Side-chain choices in a nanobody against a nucleotidyltransferase domain

A proline on a strand of the target lies at the heart of this site, flanked by an arginine and a neighboring helix. The target is a nucleotidyltransferase domain-containing protein from Micrococcaceae, and the binder is a 112-residue nanobody. All structures and outcomes here are computed predictions, and none comes from an assay.

Target sequence: MGSPKWREQPIQVTLFGSAARREMRHDSDIDLLFIVADGVGDQLYEAISDLAIDAYRLTGNDVRPMVYEVAEVHPAPIFDSIGREGVHIFGDSHWLSRQLNALTTPSLMPT

Starting nanobody: EVQLVESGGGLVQAGGSLRLSCVASGISFRSIYMAWYRQPPGNERDWVATILFKPTEYADSVKGRFTVSRDNAKNTLYLQMNSLEPEDTATYYCWDNNYDIWGQGTLVTVSS

Structure prediction before any mutation:
């Protein structure tokens, strides 16, 4: 990650979908979640795009990056699935779970 | 809520051109992986083109005639369709990988 394309790095990268479940077929997609900082520059988006293209050329499988900035992360069924089945690739392996817990944990009020 | 809305479809003569738009709302167009599909009458939905941050791939049947592009400032994905043929008649959809959502589609009819 020393090239200009990777000067900003993802916070978390996680494999999900059929590849994470070890259910890959020859024509299966490779699904990757990227969590990135708010307001991250275009160079990081371009680097992720180039990574997906390069990975397709190496594997023959379509590579589908899903990119979320921190502020976009919200409770959703896809993140529950990633939390259960995801395979850690890069960065903070617990960022997503901590963020979702913070968003869904109610404030406790004494009765 | 994230929504995709296609527009720009209509009736066009063979050999003509159309530009389709797909406007995303509810996001600041942070989706990196998007695509155009089309569904000819009575047929399955077929892949047309994929764009990551920049144009990536086209179906063989449209290569050289169709161009996908995006304008991140307007949260808009475009499909420029040139040299249209009657076989291009279909409802055209945009799709977003981040939310796995489709627009409602825009109908393109190419008359001979």
């Amino acid at each position: 990650m020393g090239s200009p394309k990777w000067r900003e790095q993802p916070i978390q990268v996680t494999l999900f979908g059929s590849a994470a479940r070890r259910e890959m077929r020859h024509d299966s997609d490779i699904d990757l979640l990227f969590i990135v900082a708010d307001g991250v520059g275009d160079q990081l988006y371009e680097a992720i795009s180039d990574l997906a293209i390069d990975a397709y050329r190496l594997t023959g499988n379509d590579v589908r990056p899903m990119v979320y900035e921190v502020a976009e992360v919200h409770p959703a069924p896809i993140f529950d699935s990633i939390g259960r089945e995801g395979v850690h690739i890069f960065g903070d392996s617990h960022w997503l779970s901590r963020q979702l817990n913070a968003l869904t944990t109610p404030s406790l009020m004494p009765t | 809520e994230v929504q995709l809305v296609e527009s720009g479809g209509g009736l066009v003569q063979a050999g003509g051109s159309l530009r389709l738009s797909c406007v995303a709302s509810g996001i600041s167009f942070r989706s990196i992986y998007m695509a155009w599909y089309r569904q000819p009458p009575g047929n399955e939905r077929d892949w047309v083109a994929t764009i990551l941050f920049k144009p990536t791939e086209y179906a063989d049947s449209v290569k050289g005639r169709f161009t996908v592009s995006r304008d991140n400032a307007k949260n808009t994905l475009y499909l420029q369709m040139n040299s249209l043929e009657p076989e291009d008649t279909a409802t055209y959809y945009c799709w977003d990988n981040n939310y796995d959502i489709w627009g409602q589609g825009t109908l393109v009819t190419v008359s001979s």

Numbering runs sequentially along each chain, without an antibody scheme. Every substitution is in the binder and is compared with the baseline, the best design so far.

What happens to predicted affinity when Y33->K is introduced? This CDR1 tyrosine hydrogen-bonds to target D62 and rests against R64 and P65. Predicted affinity falls sharply. No reliable pose emerges, perhaps because lysine removes the ring and brings positive charge near target R64.

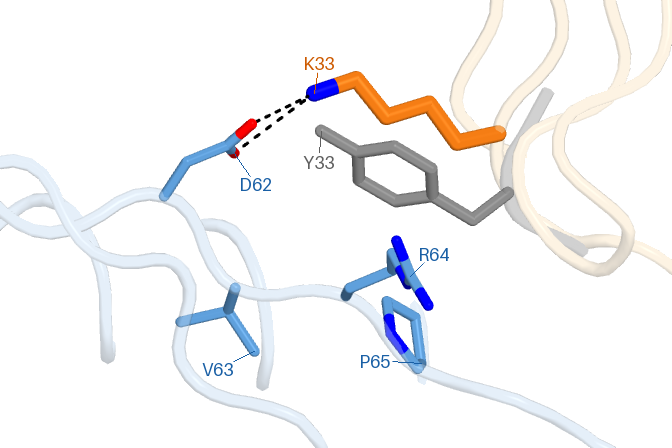
Y33->K near target D62, R64 and P65, with the old side chain gray, the new one orange and target residues blue. These views use one predicted model apiece and draw its polar contacts as dashes; the text counts only contacts that most of the models share.

Is I32->F an upgrade? In CDR1, I32 nestles among target Y45, I48, S49, P65 and V67. No, it is a predicted downgrade. The pose is uncertain, so poor accommodation of the larger ring is only a guess.

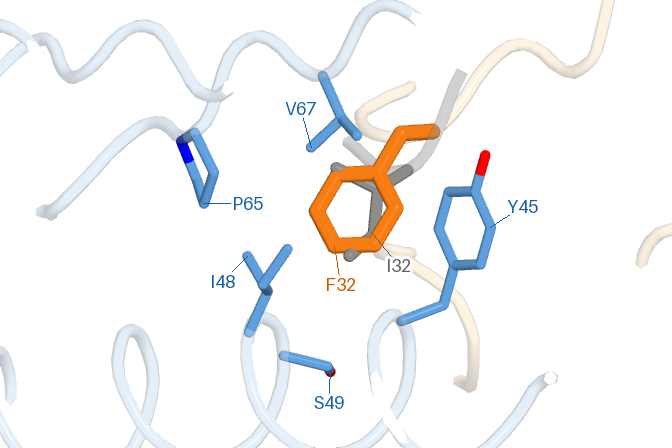
I32->F among target Y45, I48, S49, P65 and V67.

Would N97->F be considered affinity-maturing? This CDR3 asparagine touches target R64 and hydrogen-bonds to the backbone of P65. Yes, it matures predicted affinity and joins the baseline. The ring spreads across target D31, R64, P65 and M66. That broader coverage probably outweighs losing both the hydrogen bond and binder W95's contact with R64.

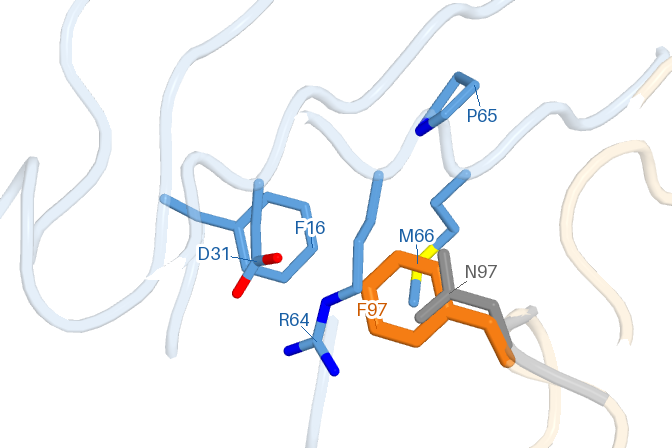
N97->F beside target F16, D31, R64, P65 and M66.

How does predicted affinity respond to S28->T, L52->I and F97->L together? S28 in CDR1 grazes target E72, L52 in CDR2 meets S49 and P65, and F97 covers D31 and R64 through M66. Predicted affinity drops steeply. T28 and I52 keep their predecessors' contacts, but L97 reaches only target R64 and M66. Losing the ring is the likeliest cause, though it is not isolated.

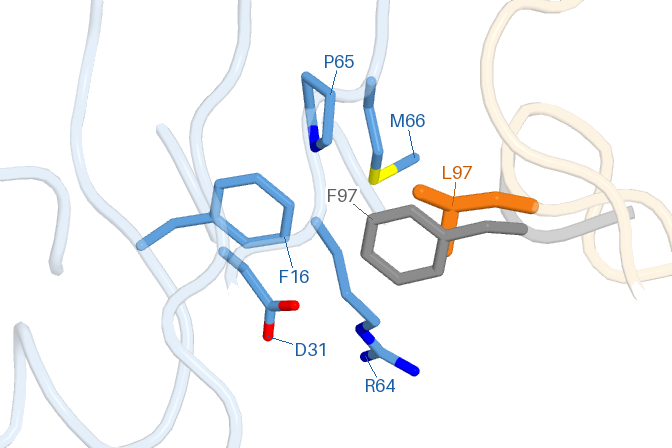
F97->L beside target F16, D31, R64, P65 and M66.

Is L52->R with K54->H an upgrade? L52 lies against target S49 and P65, while K54, also in CDR2, forms a salt bridge with D50. No, the pair is a predicted downgrade. R52 bridges to target D62, H54 only brushes I53, and binder I32 and Y33 lose some packing. The new charge pair apparently cannot repay the losses.

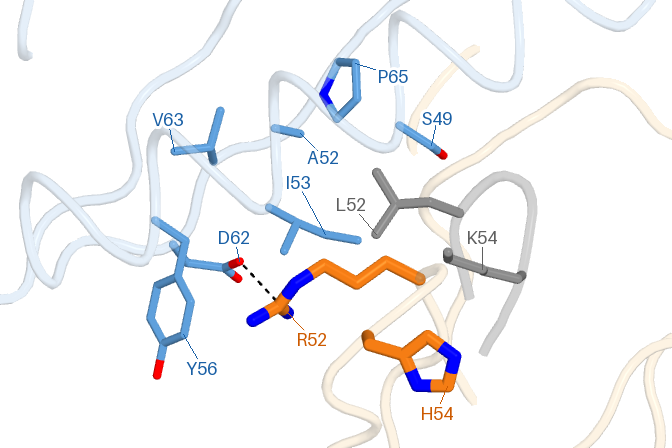
L52->R and K54->H near target S49, I53, D62 and P65.

Would Y33->W, F53->W and Y99->G together mature affinity? Y33 engages target D62, R64 and P65. F53 in CDR2 lies along D42, Y45 and E46, its backbone bonding to S49, and Y99 in CDR3 touches Y68. No, they severely erode predicted affinity. Without a dependable pose, the blame cannot be divided.

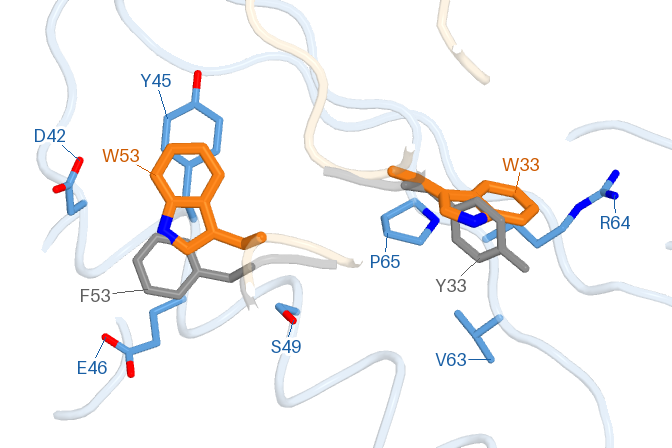
F53->W and Y33->W near target Y45, E46, R64 and P65.

What does K54->F do to predicted affinity? The lysine pairs with target D50. Predicted affinity plunges. The nanobody adopts a different pose, with F54 against target W6 and L51. A greasy ring may be ill suited to the acidic surface of the original site.

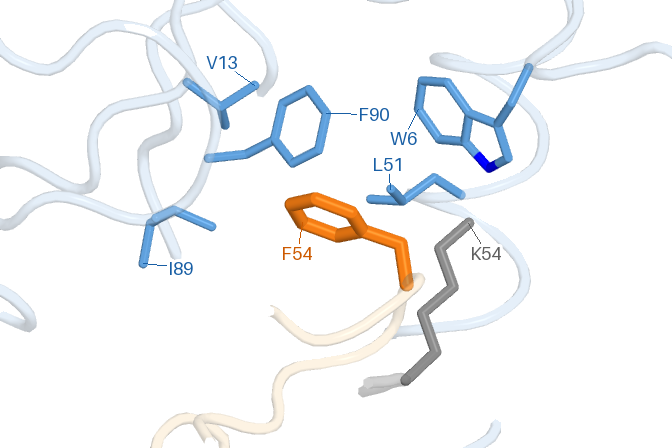
K54->F near target W6, V13 and L51, with the old binder laid onto the new pose.

Is combining I32->F with F53->S an upgrade? I32 contacts target Y45, I48, P65 and V67, and F53 covers D42, Y45 and E46. No, it is a large predicted downgrade. F32 keeps the isoleucine's neighbors, while S53 offers only a hydrogen bond to target S49. The result is poorer than with I32->F alone, suggesting that the helix face needs a sizable side chain at binder position 53.

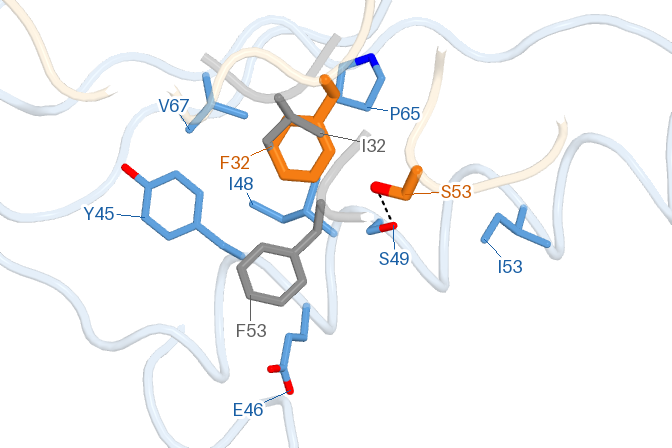
I32->F and F53->S near target Y45, E46, I48, S49 and P65.

Would L52->I with P55->N count as affinity-maturing? L52 touches target S49 and P65, whereas P55 in CDR2 has no lasting contact. Yes, predicted affinity matures, and both enter the baseline. I52 retains the packing and adds a backbone hydrogen bond to target S49. N55 hydrogen-bonds to S49 and D50 and leans on I53, and binder K54 gains a salt bridge to target E46. A closer CDR2 fit seems to outweigh Y33's lost bond to target D62, though neither substitution earns sole credit.

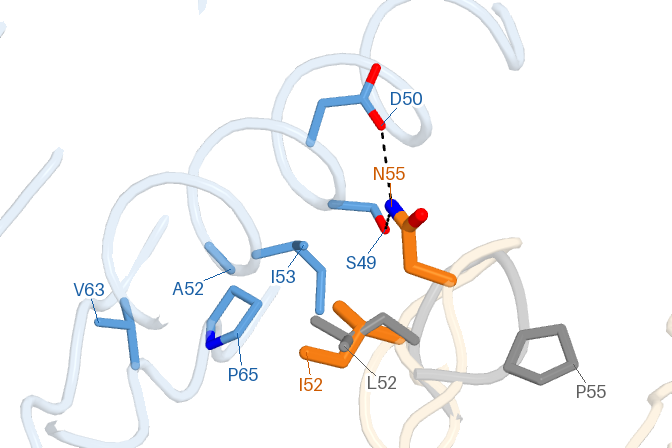
L52->I and P55->N near target S49, D50, A52, I53 and P65.

What happens to predicted affinity with F97->V and Y99->G? F97 now spans target F16, D31, R64, P65 and M66, while Y99 skims Y68 and H74. Predicted affinity falls a long way. V97 retains only target R64, and G99 makes no steady contact. Since Y99 was peripheral, the shrunken side chain at 97 is the stronger suspect.

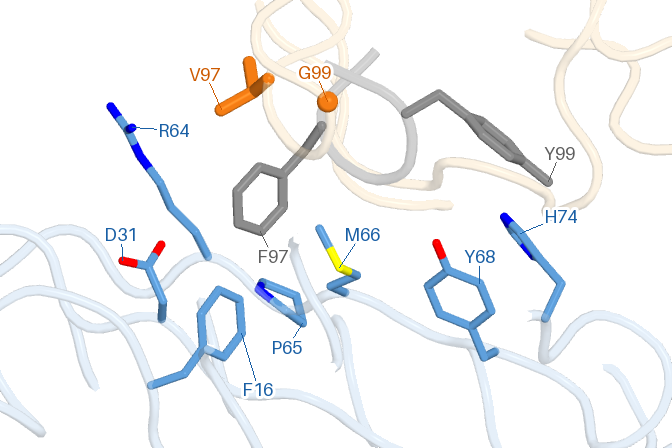
F97->V and Y99->G near target F16, D31, R64, M66 and Y68.

Is N55->R plus N98->S an upgrade? N55 bonds to target S49 and D50, and N98 in CDR3 hydrogen-bonds with V67 and Y68. No, it is a predicted downgrade. R55 forms a salt bridge with target D50 but gives up S49, and S98 merely rests on Y68. Binder I52 also loses its bond to S49. Well-placed hydrogen bonds may be worth more here than an added charge.

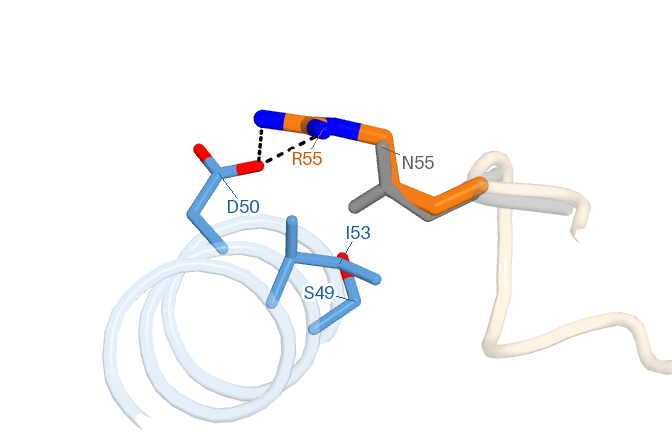
N55->R beside target S49, D50 and I53.

Would R30->A, I32->V and Y33->D be an affinity-maturing set? R30 in CDR1 forms salt bridges with target D42 and E69 and touches Y45, I32 fills the patch around I48 and V67, and Y33 covers R64 and P65. No, predicted affinity erodes badly. No trustworthy pose is found, plausibly because so much of CDR1's contact surface is trimmed at once.

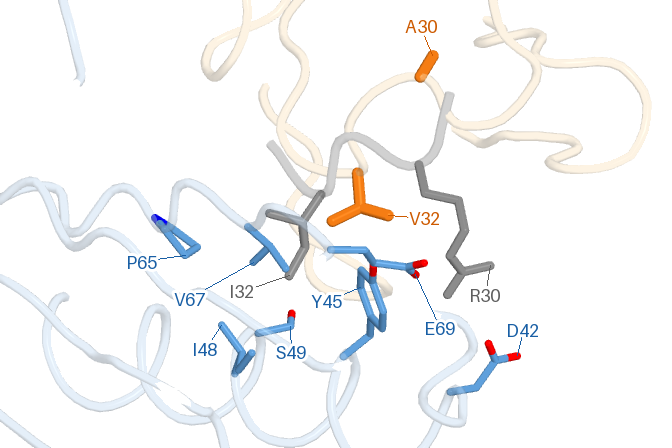
R30->A and I32->V near target D42, Y45, I48 and E69, with the variant laid onto the earlier design's pose.

Where does predicted affinity go with Y33->R and E57->D? Y33 lies on target R64 and P65, and E57 in CDR2 touches target I53 and pairs with target R57. Predicted affinity falls heavily. R33 gains a salt bridge to target D62 but sits close to the like-charged R64, while the shorter D57 loses steady contact. Repulsion and lost reach could both contribute.

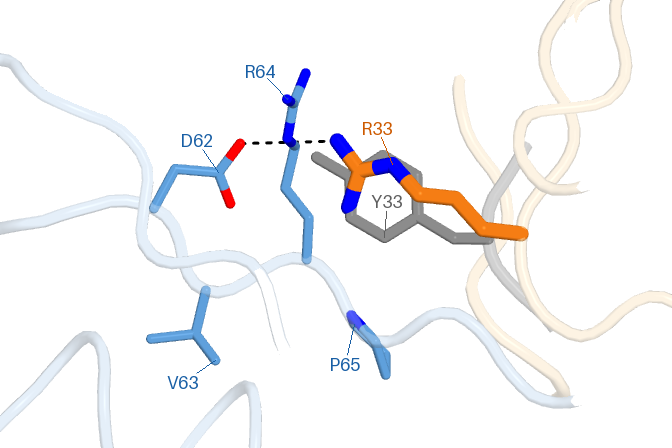
Y33->R beside target D62, V63, R64 and P65.

Is F97->L with N98->S an upgrade? F97 stretches from target F16 and D31 to M66, and N98 bonds with V67 and Y68. No, the prediction is a downgrade. L97 again reaches only target R64 and M66, and S98 keeps Y68 but loses the bond to V67's backbone. Both smaller side chains appear to loosen CDR3's hold on the strand.

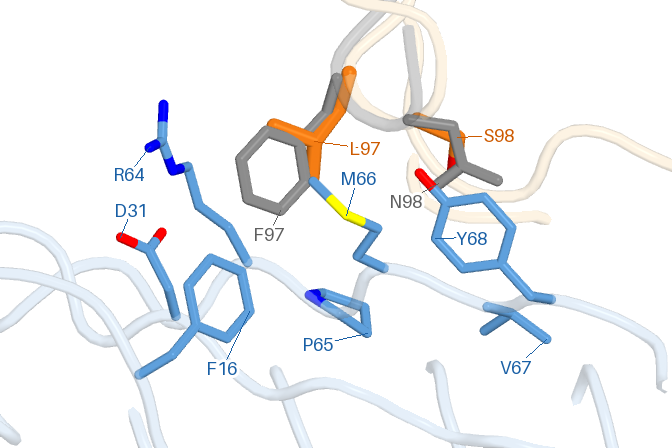
F97->L and N98->S near target D31, R64, M66, V67 and Y68.

Would F53->W, K54->N and E57->I together mature affinity? F53 covers target D42, Y45 and E46, K54 pairs with E46 and D50, and E57 meets target I53 and R57. Yes, they mature predicted affinity and are all carried forward. W53 lies on target Y45 and E46, N54 only grazes E46 and S49, and I57 settles against I53 and Y56. Nonpolar packing on the helix may more than replace the salt bridges, but the individual contributions are unresolved.

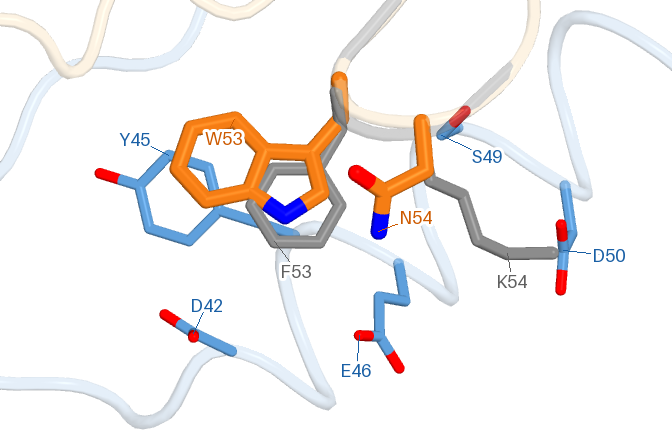
F53->W and K54->N near target D42, Y45, E46, S49 and D50.

What happens to predicted affinity when N55->I is introduced? The asparagine hydrogen-bonds to target S49 and D50 and touches I53. Predicted affinity drops sharply, and no convincing pose remains. Isoleucine's side chain cannot make those bonds, and its branched shape may also suit the loop poorly.

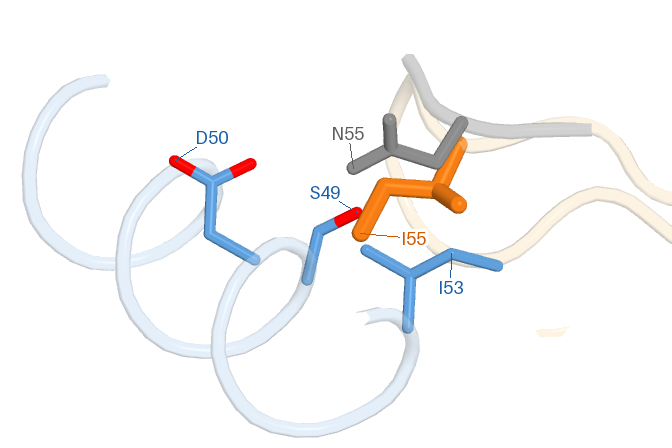
N55->I beside target S49, D50 and I53, with the variant laid onto the earlier design's pose.

Is F97->Y an upgrade? The phenylalanine contacts target F16, D31, R64, P65 and M66. No, it is more of a predicted sidegrade, and the baseline keeps F97. Y97 hydrogen-bonds to target D31 and preserves the strand contacts but loses F16, apparently an even trade.

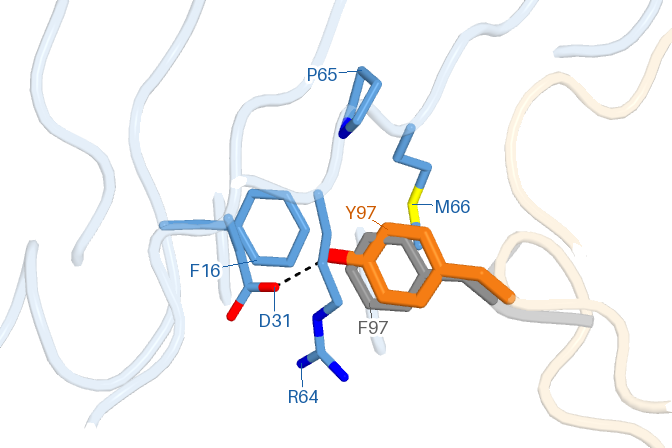
F97->Y beside target F16, D31, R64, P65 and M66.

The best design overall carries L52->I, F53->W, K54->N, P55->N, E57->I and N97->F. It has a confidently modelled interface and is predicted to bind far better than the starting nanobody.

Final nanobody: EVQLVESGGGLVQAGGSLRLSCVASGISFRSIYMAWYRQPPGNERDWVATIIWNNTIYADSVKGRFTVSRDNAKNTLYLQMNSLEPEDTATYYCWDFNYDIWGQGTLVTVSS

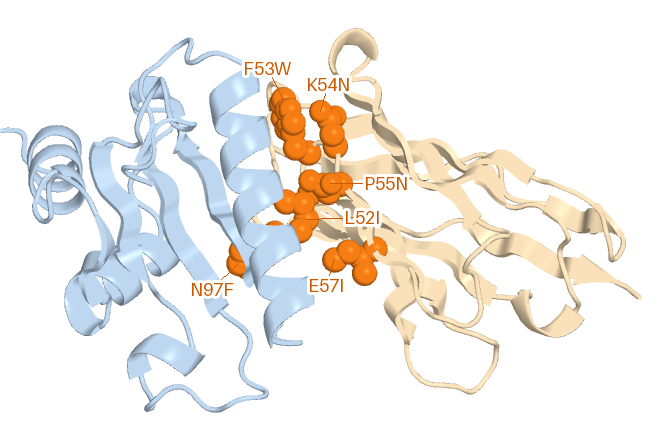
The final complex, with the target pale blue, the binder pale orange and side chains that differ from the start as orange spheres.

Along the target strand from R64 to Y68, the predictions favor an aromatic ring at binder position 97, either phenylalanine or tyrosine, and asparagine at 98 for hydrogen bonding. They favor keeping tyrosine at 33 over target R64 and P65, and isoleucine at 32 between strand and helix. Binder R30 meets target Y45 and E72 in the final model, though it is never tested alone.

Along the helix, the predictions favor isoleucine at binder positions 52 and 57, a large aromatic at 53, and asparagine at 55 facing target S49 and D50. Much of that evidence comes from combined substitutions. Designs fare worse with charge at 33, phenylalanine at 32 or 54, isoleucine at 55, or small replacements for the rings at 53 and 97. Salt bridges alone are a poor guide, since the predictions lean toward close packing supported by well-placed hydrogen bonds.